The target is a nucleic acid/nucleotide deaminase domain-containing protein from Streptomyces, possibly just one domain of it.

Target sequence: MGDDGKFYIPDTPKAKAEFHAESKHPGRAKSEKIDASTSDLARATQAARVARSDGGGTNYAAGRYVDAVGRESILVGYSNKRGHSERMIGFPILHSGNKDRLEEIFTEREPCKKNPVCARWLDYHFGSDLKVTHAADYYDEAGKTTNKQHNQYVNGLKKTLGL

The starting design, an 85-residue minibinder: MIVKDKDYRATVEQYPVEGIDGSKRYLLDLTLIAKDPDGRLVLEFSFFAIVPEDSLEDFIEEYLDMLKEYARNFVRNYYRRRRRR

The site centres on a target strand running through S73, I74, L75 and V76. It also takes in a helix bearing R43, A44 and A48, another bearing M88, P92 and S96, and a stretch near the N-terminus around Y8. The binder meets it mainly with its fourth strand and its helix.

All structures and changes in binding here are computed, not measured. Each variant makes one swap in the binder and is compared with the reference, the best design so far.

Would dropping N77T from the panel mean missing a better binder? No, it is predicted to bind about the same. In a binder loop, N77 rests on the target's P10. Threonine keeps that contact and adds packing and a hydrogen bond to the backbone of target D11. Meanwhile binder R84 loses its salt bridge to D11, so the changes may cancel.

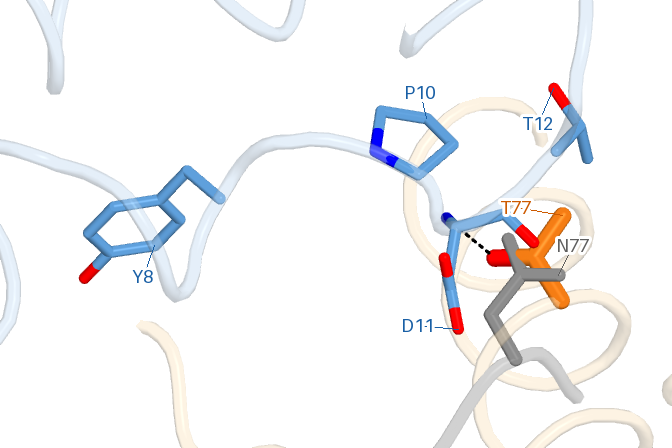
N77T beside target P10 and D11, with the old side chain gray, the new one orange and target residues blue. Throughout, dashed lines are the polar contacts of just the one model drawn; the description keeps to bonds found in a majority of the models.

What does L67K do to affinity for the target? It lowers it, by prediction. L67, on the binder's helix, lies against target P92, which lysine only grazes. Binder Y70 also trades target F91 for Y8. The likely cost is putting a charge into a nonpolar patch.

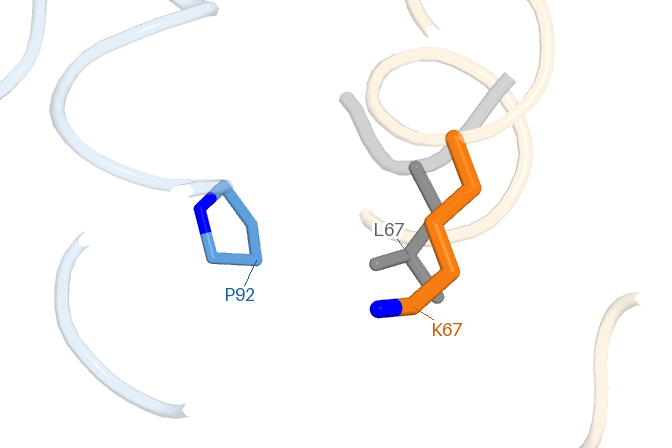
L67K next to target P92.

Is binding tighter, looser or the same with A49G? Looser is the prediction, and the complex has no reliable arrangement. A49, in the binder's fourth strand, only brushes target I74 and L75. Its neighbours F48 and I50 make backbone hydrogen bonds to the target strand, however, and flexible glycine may unsettle that pairing.

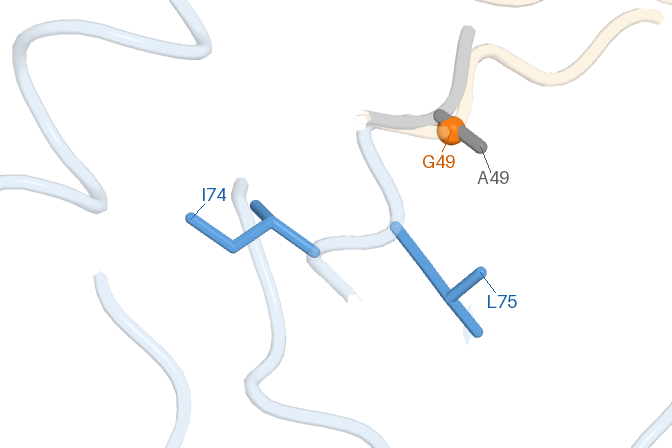
A49G with target I74 and L75.

Would we lose a better binder by leaving out R84Y? No, predicted binding is about level. R84, in the binder's tail, forms a salt bridge with target D11, while tyrosine finds no lasting contact. That bridge seems to contribute little, as is common for exposed ion pairs on flexible ends.

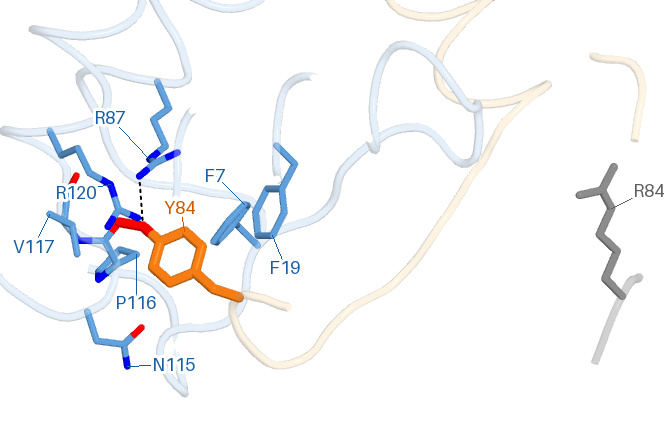
R84Y, with the old binder laid onto the new pose, and target residues including F7, R87 and P116.

How does A49Y affect affinity? It is predicted to lower it sharply, with no dependable placement of the binder. Alanine makes only glancing contact with target I74 and L75, and a large ring probably cannot fit where the strands meet. Taken with the glycine result, this suggests a need for a small side chain that still supports a strand.

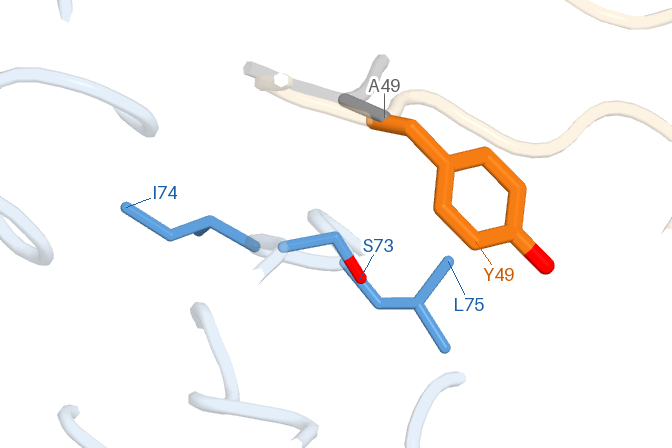
A49Y against target S73, I74 and L75.

What is the verdict on L67A: tighter, looser or the same? About the same, as modelled. Alanine gives up leucine's contact with target P92, but binder M66 picks it up, while several other contacts along the binder's helix lapse. Leucine thus looks dispensable, which supports blaming lysine's charge for the earlier decline.

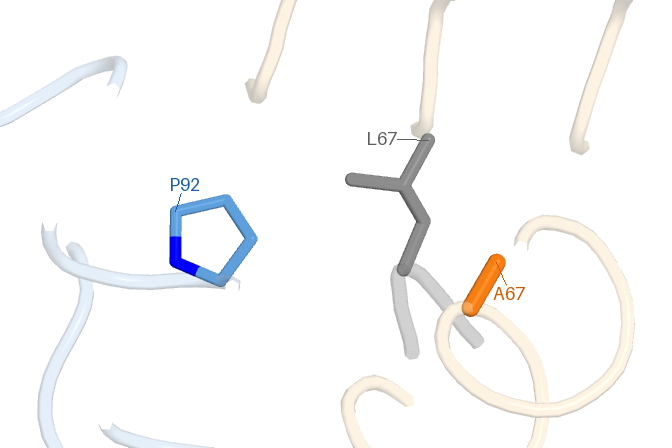
L67A near target P92.

Should M66E stay on the panel as a better binder? No, predicted binding declines. M66 reaches from the binder's helix to target Y65 and S96. With glutamate, the binder's position becomes uncertain, so new contacts cannot be read. A carboxylate is probably costly to bury where methionine offers a pliable, nonpolar surface.

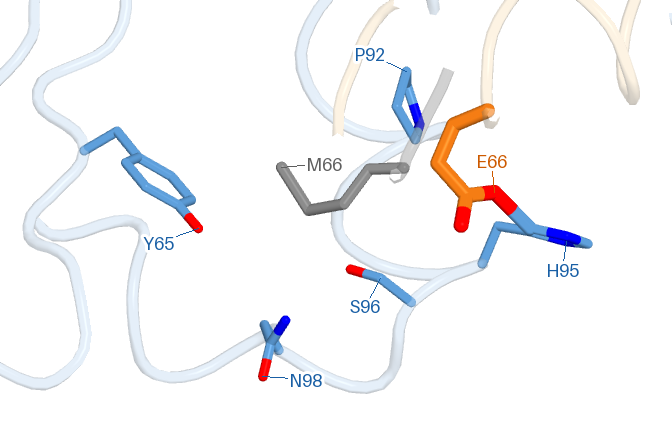
M66E among target Y65, P92, H95 and S96.

What happens to affinity with I50R? The computed affinity falls, and no trustworthy binding arrangement emerges. In the binder's fourth strand, I50 nestles against target A44 and I74 and pairs its backbone with I74. Arginine is long and charged, and presumably suits this nonpolar spot poorly.

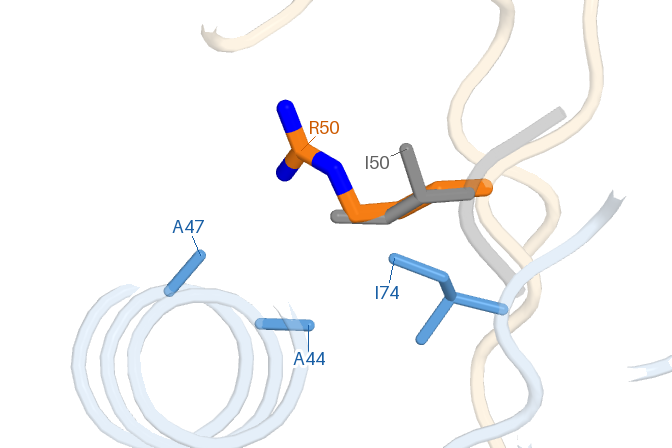
I50R with target A44, A47 and I74.

Does Y63V make binding tighter, looser or no different? Looser, the prediction says. Y63, on the binder's helix, covers target L75, whereas valine holds no steady contact. A new hydrogen bond from binder S46 to target Y78 does not make up the difference. Valine is probably too short, and its branching also suits helices less well.

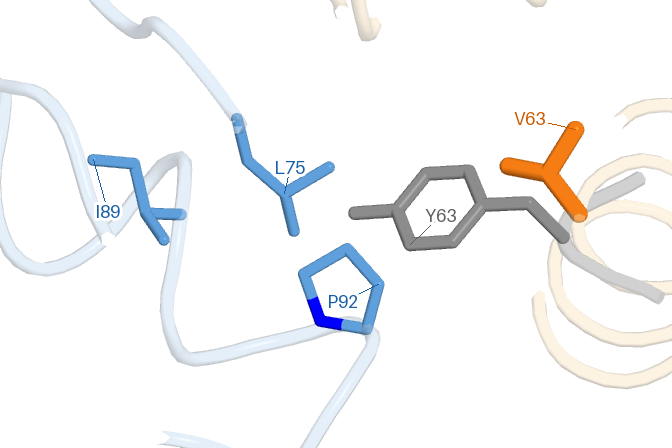
Y63V near target L75, I89 and P92.

Would skipping D58E cost us a better binder? No, expected binding is about the same. At this position on the binder's helix, both acids lie against target R71 and form a salt bridge with it. Binder F47 gains contact with target M88, to no evident benefit. Either length of acid appears to serve.

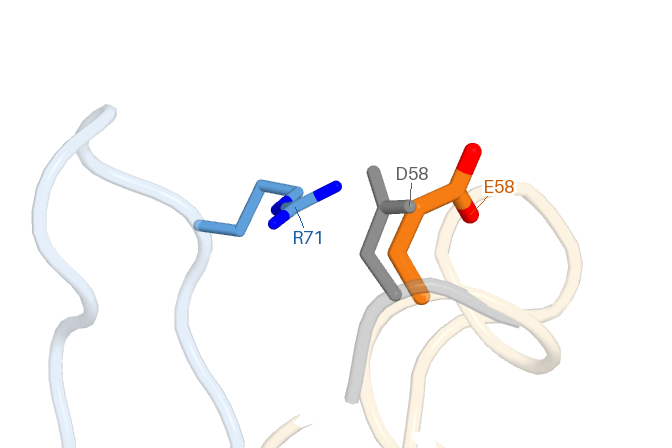
D58E facing target R71.

What does I50V do to affinity? It raises the predicted affinity greatly, and this variant becomes the reference. Valine keeps isoleucine's contact with target A44 and the backbone pairing with I74, but no longer packs against I74. Elsewhere, binder I20 gains target T38 and S39, and binder L27 gains A47, while binder F45 leaves target P92. Being one carbon smaller may let the binder settle closer to the helix bearing A44. Valine also remains nonpolar and well suited to a strand, which may explain its contrast with arginine.

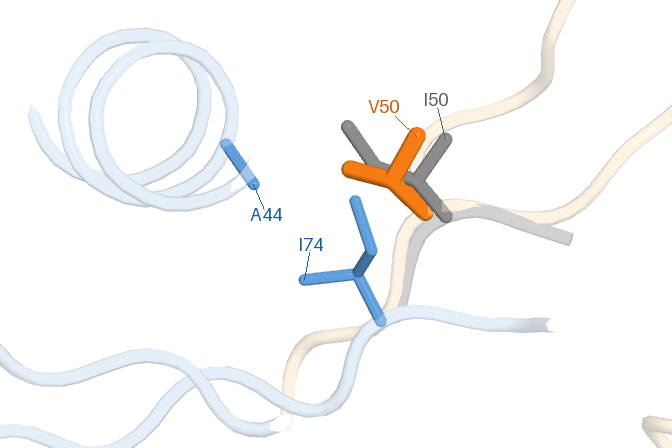
I50V beside target A44 and I74.

With V50 in place, is N77E tighter, looser or the same? The same, roughly, by prediction. In this reference, the binder's N77 touches target F7 and hydrogen-bonds to the backbone of F7 and I9. Glutamate merely skims target K6, and binder F74 loses target Y8. These peripheral contacts seem to matter little.

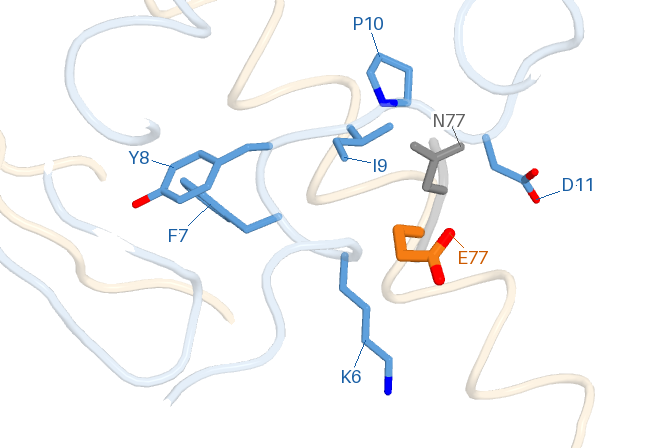
N77E near target K6, F7 and I9.

Would omitting E18R mean overlooking a better binder? No, it is modelled to bind much as the reference does. E18, in the binder's second strand, hydrogen-bonds to target R43 through its backbone, and arginine does likewise. Binder F74 adds a backbone bond to target F7. The charge reversal is probably tolerated because the link to R43 does not use the binder's side chain.

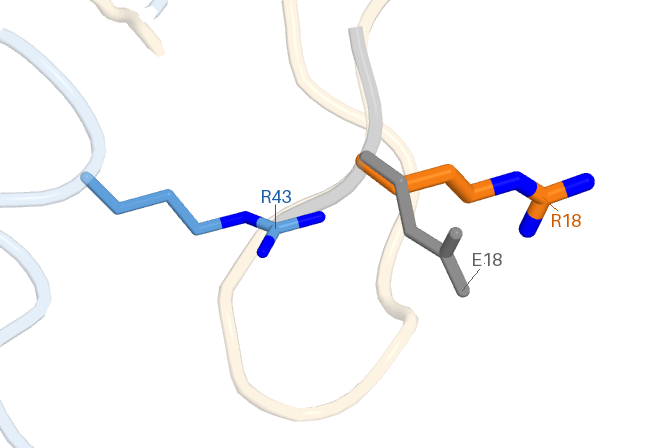
E18R next to target R43.

How does affinity respond to E18A? It is predicted to stay essentially unchanged. The backbone bond to target R43 survives once more. With an acid, a base and a methyl group all performing alike, the side chain here appears unimportant.

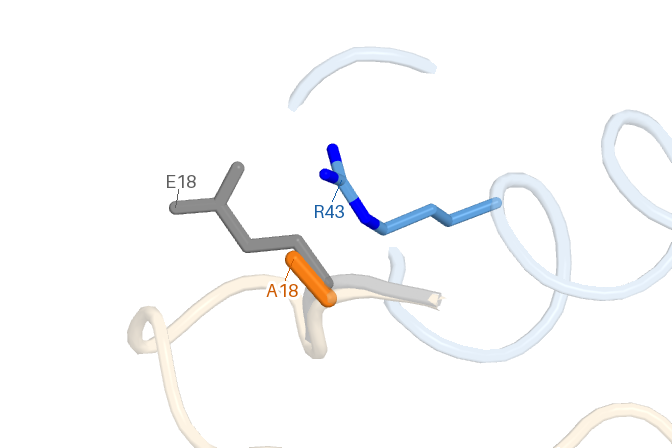
E18A next to target R43.

Tighter, looser or the same with F59H? Tighter, as predicted, so this variant, which keeps V50, is the new reference. On the binder's helix, F59 lies against target S73 and L75. Histidine keeps S73, trades L75 for R71 and hydrogen-bonds to the backbone of E72. A ring that can both pack and hydrogen-bond plausibly suits this polar end of the target strand. Other shifts may contribute: binder L43 and F45 gain target Y8, and F45 gains F91, while the binder's fourth strand loses contacts with target Y78, N80 and M88.

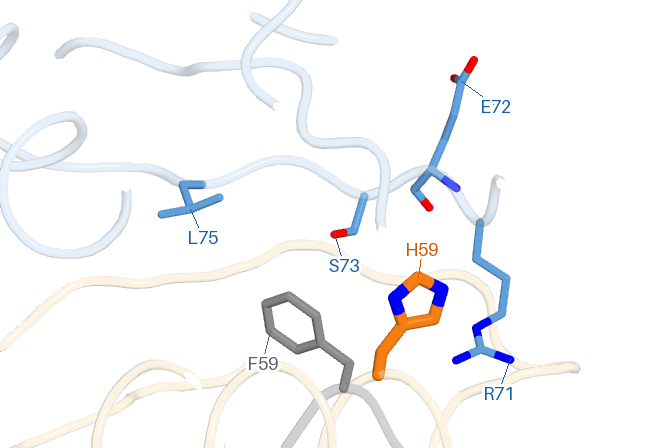
F59H with target R71, E72, S73 and L75.

Would setting I33L aside mean missing a better binder? No, computed binding hardly moves. Neither isoleucine nor leucine, in the binder's third strand, keeps any contact with the target. A conservative swap away from the interface has little to alter.

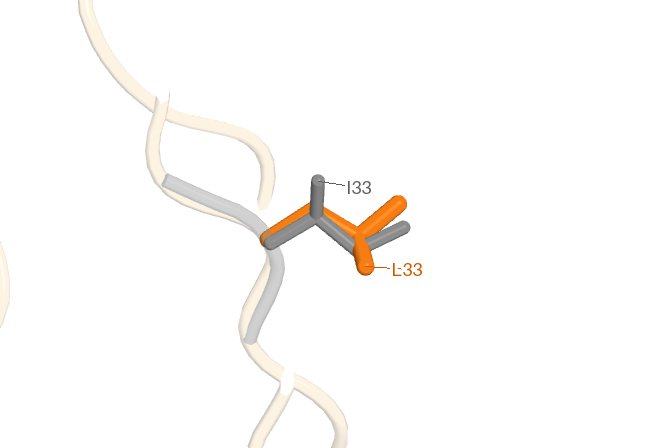
I33L, with no target residue close enough to be drawn.

What does S46E do to affinity? It leaves the predicted affinity about where it was. S46, in the binder's fourth strand, scarcely reaches target Y78, and glutamate hydrogen-bonds to it. However, binder H59 loses its bond to the backbone of target E72, so one gain may offset one loss.

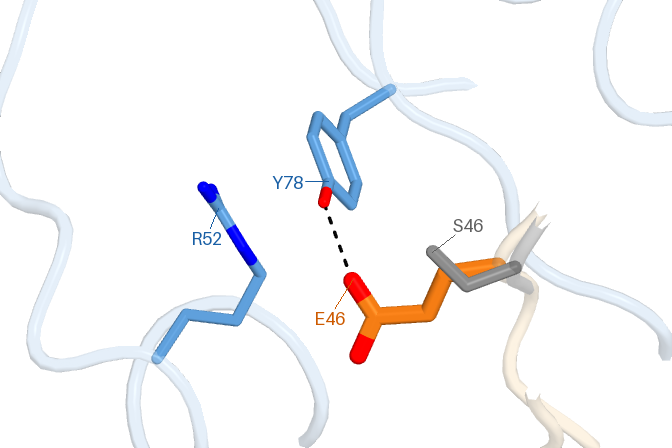
S46E near target R52 and Y78.

The best design overall carries I50V and F59H. Its modelled interface is confident, and it is predicted to bind far better than the starting design.

Final sequence: MIVKDKDYRATVEQYPVEGIDGSKRYLLDLTLIAKDPDGRLVLEFSFFAVVPEDSLEDHIEEYLDMLKEYARNFVRNYYRRRRRR

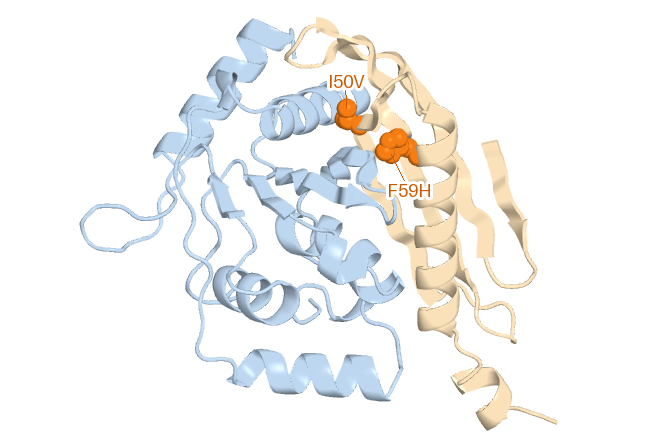
The final complex, with the target pale blue, the binder pale orange and side chains that differ from the start as orange spheres.

For this target, the predictions favor a binder strand that pairs with the target's I74 and V76 through the backbones of V50 and F48. Binder position 50 does best with compact, nonpolar valine, and position 49 with alanine. Binder F45, F47 and F48 provide broad aromatic packing around this pairing, though none was varied.

On the binder's helix, the predictions favor histidine at 59 by the target's R71 to S73, a large ring at 63 over target L75, and a nonpolar side chain at 66 between target Y65 and P92. Either acid works at 58, opposite target R71, and leucine or alanine at 67. Binder positions 18, 33, 46, 77 and 84 tolerate the swaps tried, without clear gain. The choices to avoid are charges in the nonpolar contacts at 50, 66 and 67, glycine or a bulky ring at 49, and a short, branched side chain at 63.